Student: A phenylalanine on a strand is the only aromatic residue at this site, with glutamine-rich loops and an acidic helix nearby. It belongs to an ArsR/SmtB family transcription factor from Bacteroidota, and the binder is a nanobody.

Target: MESIAAVLALAGNEVRLKMLFLLLDQQQLCVCDLADVLQMNVSAISQHLRKLKDGGVVQARKVGQTVFYTLTPALRPLVEPLLASVSIPLTASVS

Starting nanobody: DVQLVESGGGLVQPGGSLRLSCAYSGSGLELRAMDWYRQAPGKERELVAGILARIFSSADSTNYADSVKGRFTISRDSAKNTVYLQMNSLKPEDTAVYYCNAGFAYGYGLYSYWGQGTQVTVSS

Folding the sequences together gives this model.
Amino acid sequence: MESIAAVLALAGNEVRLKMLFLLLDQQQLCVCDLADVLQMNVSAISQHLRKLKDGGVVQARKVGQTVFYTLTPALRPLVEPLLASVSIPLTASVS
Amino acid sequence: DVQLVESGGGLVQPGGSLRLSCAYSGSGLELRAMDWYRQAPGKERELVAGILARIFSSADSTNYADSVKGRFTISRDSAKNTVYLQMNSLKPEDTAVYYCNAGFAYGYGLYSYWGQGTQVTVSS
Repeated sequence: MESIAAVLALAGNEVRLKMLFLLLDQQQLCVCDLADVLQMNVSAISQHLRKLKDGGVVQARKVGQTVFYTLTPALRPLVEPLLASVSIPLTASVS
Repeated sequence: DVQLVESGGGLVQPGGSLRLSCAYSGSGLELRAMDWYRQAPGKERELVAGILARIFSSADSTNYADSVKGRFTISRDSAKNTVYLQMNSLKPEDTAVYYCNAGFAYGYGLYSYWGQGTQVTVSS
């Protein structure tokens, strides 16, 4: 229950909310994947990922040279209903 | 149960070419990243080239060690579950055992595996 307050605080940013939706949908993404979809630079994406990681909302795992992010397992059932109750217009994936 | 099978090593003269293959198999696996490393006798294993599958792009990302840029090309054929390392203009200093290291997604799981290695020898 205390984790829901942290999720809500972090999800109060449009970029981070979109990132949570993408991570739920795709399960595992790297910084470059998020930058591609959200049309943002890697530095900006990394800052948001740092906030989500520090808040315990995402976990990072390195495979070879690449770091992948996923929703913290215990939080997935909590995040799914929150995102299902919100209609989120994602940036067009490819223009 | 993931299997990585490296092939294509051998003996070649300086200036020659070889193509290494890393074939993978396993039900439900999605290749997310593959790196080639090499280890020469008495030296530490070093990164040679890497390929990253971009989920929202039609093109993979590739990267190379400075010592092989312009001579080596990493690529993949998803239909054949194989990643290739094309090695051109080979030099004696490229002599090493070459290893593939692959990262796979399976649901929320992310798993890393190493191949057994293939010998590349560049000698006149």

How do they meet?

Tutor: All structures and binding outcomes here are computed rather than measured. Numbering runs sequentially along each chain, without an antibody scheme. The phenylalanine is the target's Phe68, touched by the binder's Arg32 in CDR1 and Leu110 in CDR3. CDR2 lies against the target's Asp33 and Asp36, while the binder's Asp35, Leu47 and Asn63 meet the target's Gln65. Each step is compared with the baseline, the best design so far.

Student: Does L110Q, in CDR3, improve binding?

Tutor: No, predicted binding declines sharply. Leu110 packs against the target's Gln28, Arg61, Val63 and Phe68, and with glutamine the complex cannot be modelled reliably. A polar amide probably suits this largely greasy patch poorly. Leucine stays.

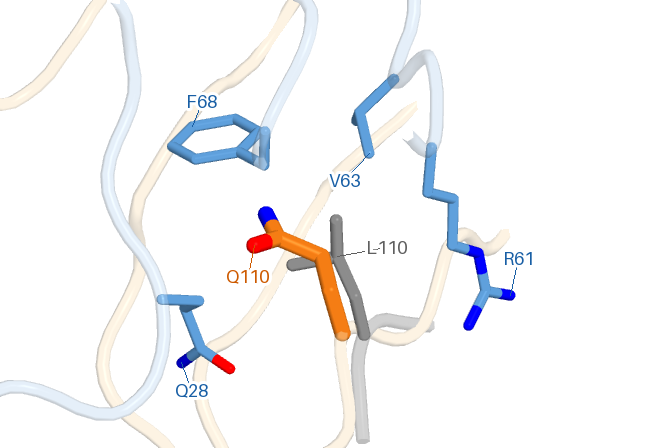
L110Q beside the target's Gln28, Arg61, Val63 and Phe68, with the old side chain gray, the new one orange and target residues blue. Each close-up shows one of several predicted models, with close polar atoms joined by dashes; a bond that most other predictions lack is treated as absent in the text.

Student: How would you categorise S57R, in CDR2?

Tutor: Affinity-enhancing, by prediction. Serine only grazes the target's Asp36, whereas the long, positive arginine packs against it and forms a salt bridge, the likely source of the gain. The binder's Ser112 also picks up contact with the target's Val63. This becomes the baseline.

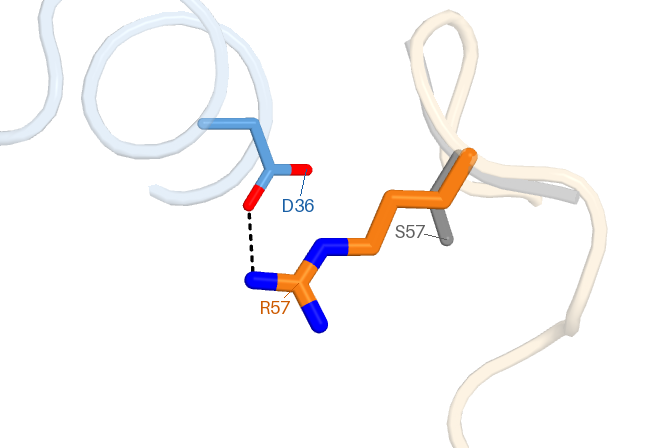
S57R with the target's Asp36.

Student: Is I55Y, also in CDR2, a gain, a loss or neutral?

Tutor: A predicted loss. Tyrosine keeps the backbone hydrogen bond to the target's Asp33 but packs on Gln26 and Leu29 instead of that aspartate. Despite new contacts elsewhere, the binder's Tyr108 loses its backbone bond to the target's Gln28. The bulky ring may shift neighbouring loops, and we keep isoleucine.

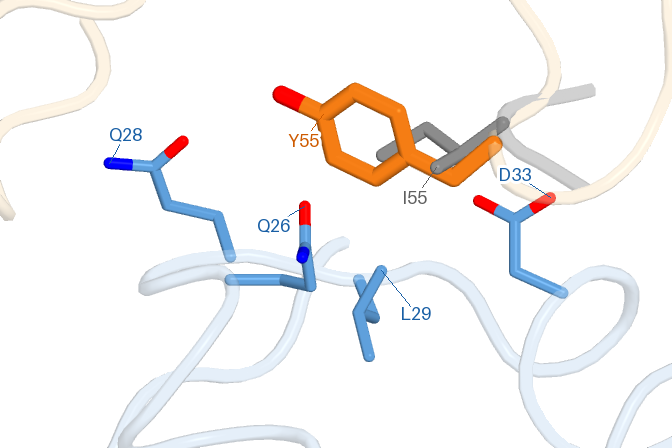
I55Y among the target's Gln26, Gln28, Leu29 and Asp33.

Student: Do G50A, L52M and G107S together improve on the baseline?

Tutor: No, computed binding is far worse, with no dependable pose, so all are dropped. In the baseline, Leu52 rests on the target's Thr66, Gly50 brushes Gln65, and Gly107 brushes Gln27 and Gln28. Side chains in place of glycines could crowd these spots, but no single replacement can be blamed.

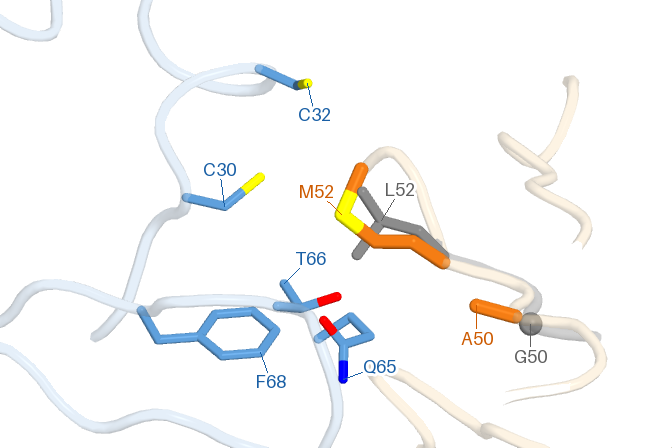
L52M and G50A near the target's Cys32, Gln65, Thr66 and Phe68.

Student: Which category fits E30R in CDR1 with G103A in CDR3?

Tutor: Affinity-neutral in the predictions. Arg30 just reaches the target's Gln26 to Gln28, where glutamate has no steady contact, and Ala103 packs on the target's Val63. Meanwhile the binder's Ser112 leaves Val63, and its Asp35 loses a bond to the target's Gln65 backbone. These may cancel out; the baseline stands.

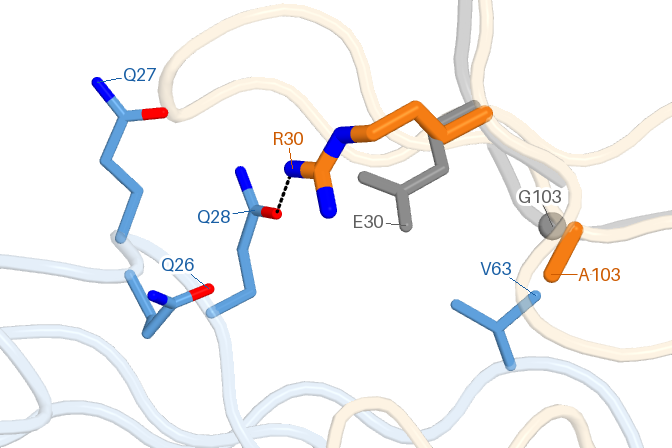
E30R and G103A with the target's Gln26, Gln27, Gln28 and Val63.

Student: What label goes on R32I, N101L and Y111L combined?

Tutor: Loss, as modelled, so none is kept. Ile32 still touches the target's Phe68 but cannot make arginine's salt bridge to Asp33 or its hydrogen bond to the Gln28 backbone. The binder's Asn101 and Tyr111 are marginal contacts to begin with. That makes Arg32 the likeliest explanation, though it is not changed alone.

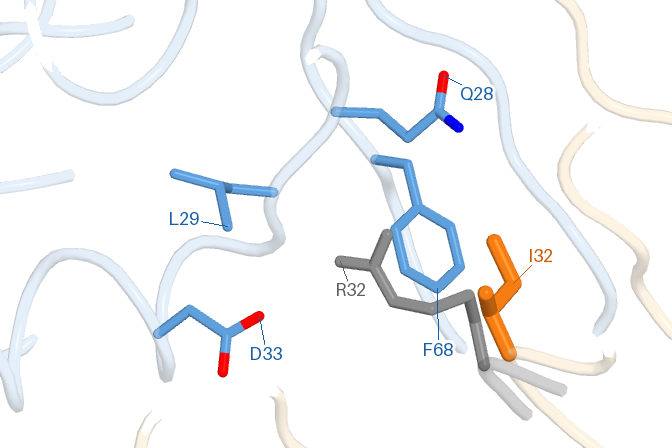
R32I beside the target's Gln28, Leu29, Asp33 and Phe68.

Student: Is binding better with G109K, in CDR3?

Tutor: No, it is predicted to be on a par. Lysine, like glycine, only skims the target's Gln28, so its charge apparently finds no partner. A new bond from the binder's Asn101 to the target's Gly64 backbone brings no evident benefit. Glycine remains.

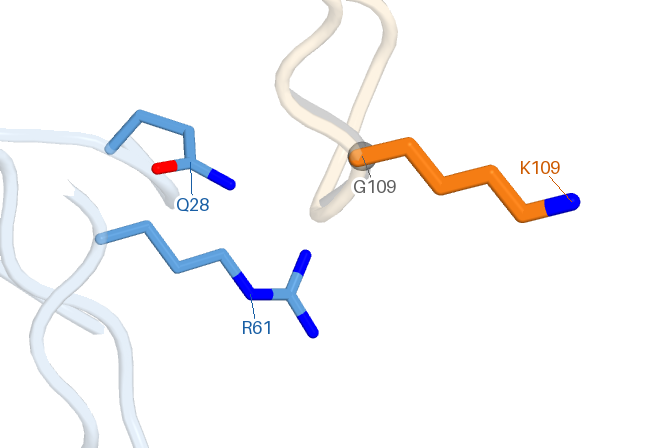
G109K near the target's Gln28 and Arg61.

Student: How does A33S, in CDR1, classify?

Tutor: As affinity-neutral, computationally. Alanine lightly touches the target's Thr66, and serine lightly touches Val63. The added hydroxyl makes no hydrogen bond to the target, and the baseline is unchanged.

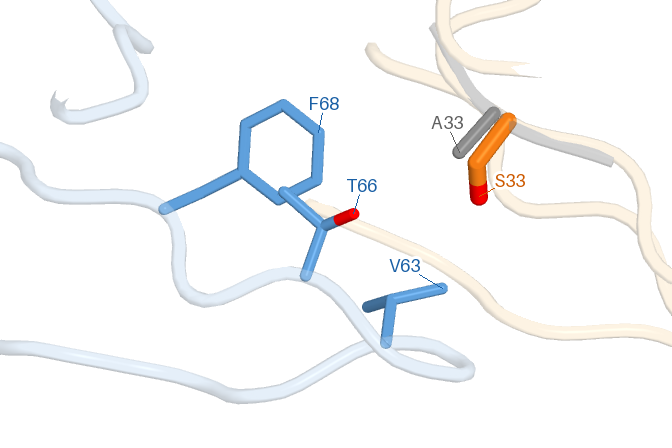
A33S with the target's Val63, Thr66 and Phe68.

Student: Gain, loss or neutral for E30R, A105G and L110I?

Tutor: A predicted gain, and all enter the baseline. Arg30 now hydrogen-bonds to the target's Gln26 backbone. Ile110 keeps leucine's packing on Arg61 and Phe68 and its backbone bond to Arg61, but lets go of Gln28 and Val63. Gly105, like alanine, hardly meets the target. The binder's Tyr108 trades its bond with the target's Gln28 for one with the Leu24 backbone, and Arg32 gains a bond to Gln28. The credit belongs to the set.

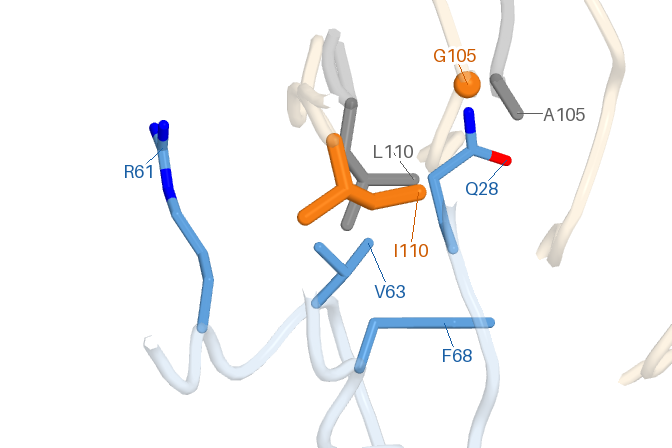
L110I and A105G with the target's Gln28, Arg61, Val63 and Phe68.

Student: Do R30G, I55A and S112V improve on that?

Tutor: No, expected binding is about level, and they are not adopted. Gly30 gives up the bond to the target's Gln26, Ala55 holds on to Asp33, and Val112 packs on Arg61 instead of Val63. The binder's Asp35 also parts from the target's Gln65. New contacts may compensate, including a salt bridge from the binder's Arg54 to the target's Asp33.

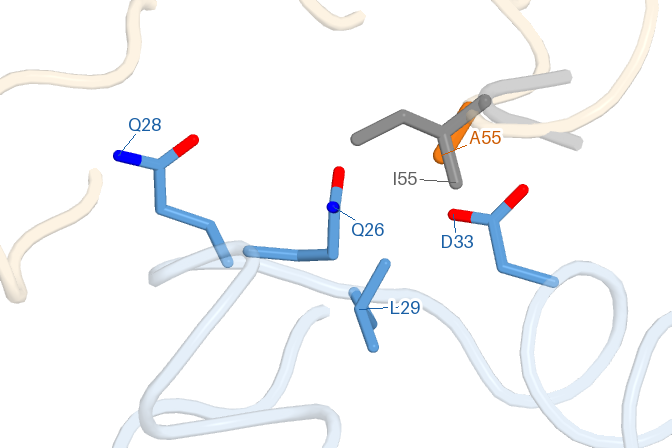
I55A among the target's Gln26, Gln28, Leu29 and Asp33.

Student: Where do you place A33R with Y108D?

Tutor: Strongly affinity-reducing in the predictions, with no trustworthy pose. In the baseline, Tyr108 lies against the target's Leu24, Gln27 and Arg76, and Ala33 against Phe68. Aspartate removes a broad aromatic surface, while arginine may be too large beside Phe68. Either could be responsible, and both are discarded.

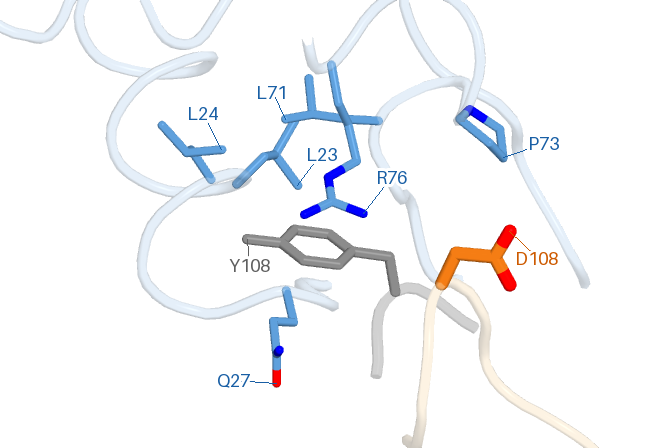
Y108D, laid onto the baseline's pose, near the target's Leu23, Leu24, Gln27 and Arg76.

Student: How would you label R30S, D35N and I110V?

Tutor: A large predicted loss, without a credible complex to inspect. Asn35 removes the charge from a side chain that hydrogen-bonds to the target's Gln65, Val110 offers less surface to Phe68, and Ser30 probably cannot reach Gln26. Since Gly30 is tolerated in another combination, I suspect the other replacements more. None is retained.

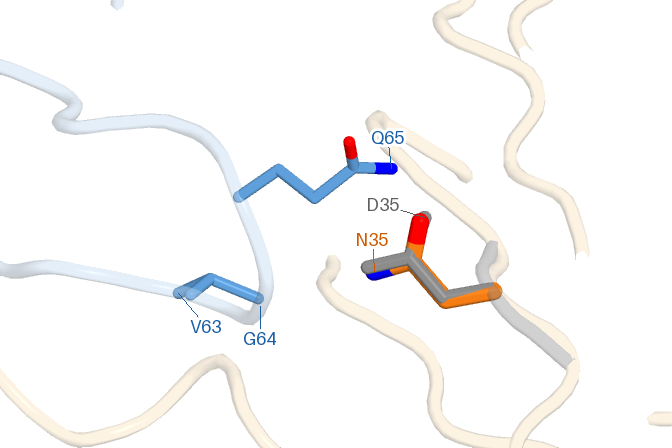
D35N, laid onto the baseline's pose, beside the target's Val63, Gly64 and Gln65.

Student: Does G103A alone improve binding?

Tutor: No, modelled binding is comparable. The methyl group packs on the target's Val63 and Phe68, where glycine only grazes Val63. An added contact need not improve a design, and glycine stays.

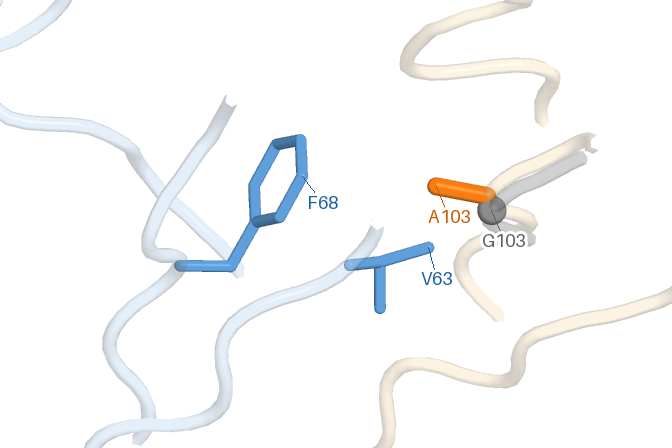
G103A with the target's Val63 and Phe68.

Student: What category do A53G, R57E and G103S fall into?

Tutor: Affinity-reducing, and heavily so by prediction; no reliable pose emerges. Glu57 puts a negative charge where arginine pairs with the target's Asp36. Repulsion would fit the earlier gain from S57R, although the binder's lightly contacting positions 53 and 103 may contribute. The baseline holds.

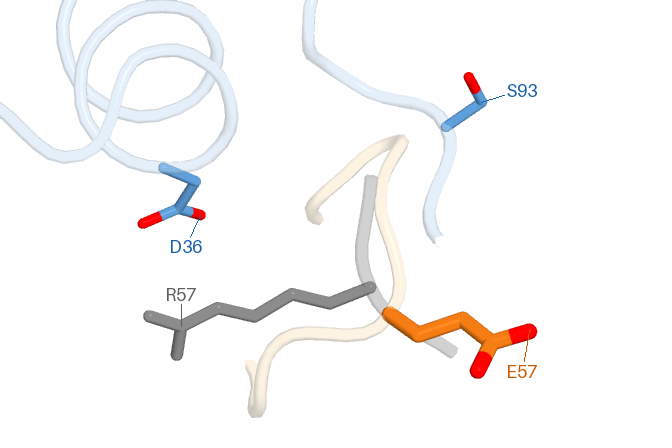
R57E with the target's Asp36 and Ser93.

Student: Is Y106K, in CDR3, a gain, a loss or neutral?

Tutor: Neutral, as computed. Both side chains merely brush the target's Gln28, which probably explains why such different chemistry matters so little. Tyrosine is kept.

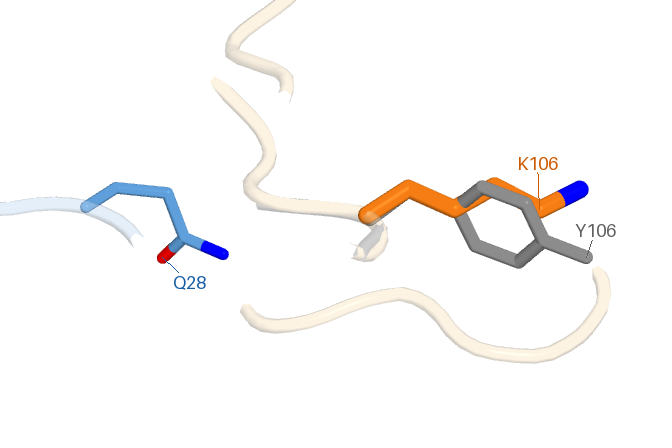
Y106K near the target's Gln28.

Student: Does pairing A33S with Y106K improve binding?

Tutor: No, the prediction is again on a par, so neither is carried forward. Ser33 packs on the target's Phe68 as alanine does, and Lys106 stays peripheral. The binder's Leu52 gains contact with Phe68 and its Asn101 bonds to the target's Gly64 backbone, to no clear effect.

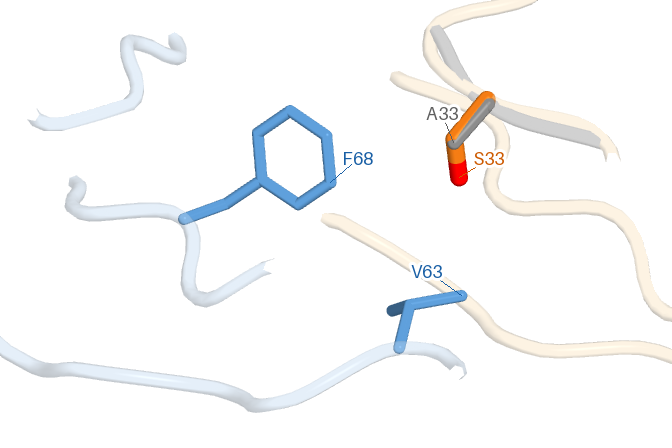
A33S beside the target's Val63 and Phe68.

Student: How would you categorise L52Y, in CDR2?

Tutor: Severely affinity-reducing, by prediction. Tyrosine still packs on the target's Thr66, but the binder's Asp35 loses its packing and side-chain bond with the target's Gln65, and Arg30 loses its bond to Gln26. Similar losses are tolerated in the variant with I55A, so they may not be the whole story. The ring plausibly needs more room than this spot offers. Leucine stays.

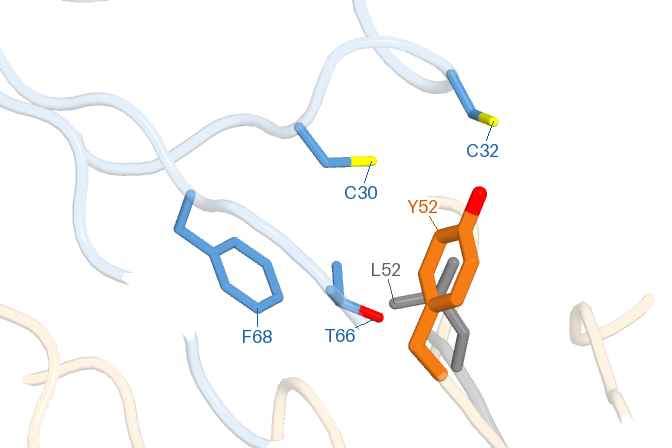
L52Y among the target's Cys30, Cys32, Thr66 and Phe68.

Student: And the label for A33S with M34V, both in CDR1?

Tutor: A predicted gain, giving a new baseline. Ser33 only skims the target's Val63 and Phe68, and neither methionine nor valine at 34 steadily touches the target. The binder's Leu52 and Asn101 gain the same contacts as in the neutral pairing of A33S and Y106K, and Arg32 loses a bond to the target's Gln28, so contacts do not explain the result. Valine may reshape the loop from within, but it is never tested without Ser33.

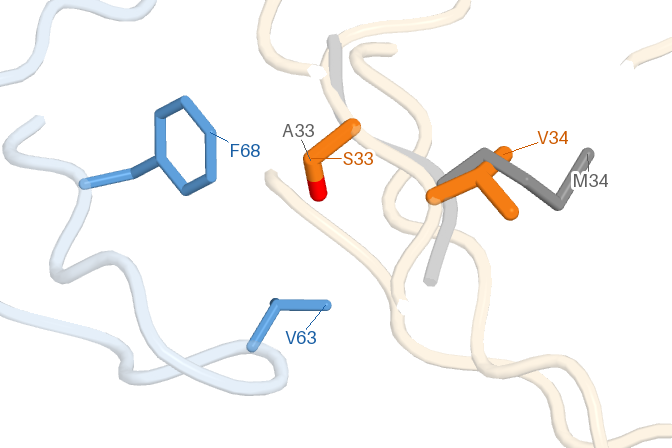
A33S and M34V near the target's Val63 and Phe68.

Student: Which design is best overall?

Tutor: That last one, carrying E30R, A33S, M34V, S57R, A105G and L110I. Its predicted binding is far better than the starting nanobody's, with moderate confidence in the modelled interface.

Final nanobody: DVQLVESGGGLVQPGGSLRLSCAYSGSGLRLRSVDWYRQAPGKERELVAGILARIFRSADSTNYADSVKGRFTISRDSAKNTVYLQMNSLKPEDTAVYYCNAGFGYGYGIYSYWGQGTQVTVSS

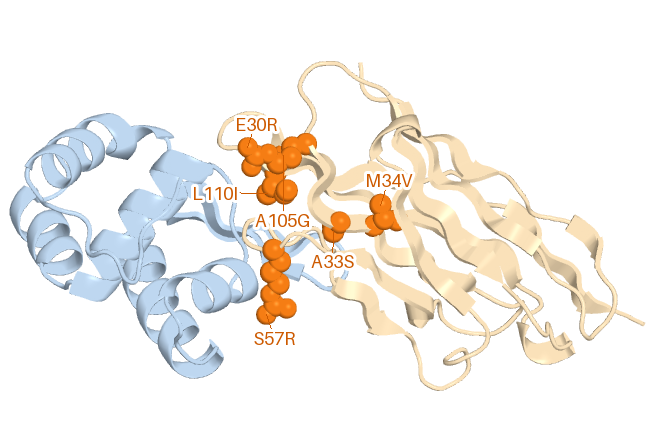
The final complex, with the target pale blue, the binder pale orange and side chains that differ from the start as orange spheres.

Student: What does this target want from a binder?

Tutor: The predictions favor positive charge facing the target's acidic helix: the binder's Arg32 against Asp33, and Arg54 and Arg57 against Asp36, with Arg57 the best supported. They favor leucine or isoleucine at binder position 110 against the target's Arg61 and Phe68, and leucine at 52 against Thr66 and Phe68. The best model also lays the binder's Ile55 and Phe56 on the target's Gln26, Leu29 and Asp33, sets Tyr108 against Leu24, Gln27 and Arg76, and hydrogen-bonds Asp35 and Asn63 to Gln65, though these are not all tested individually. Binder positions 106 and 109 accept lysine without benefit.

The predictions disfavor glutamine at binder position 110 and tyrosine at 52 or 55. On the weaker evidence of combined replacements, they also argue against an acid at 57 or 108 and against giving up Arg32.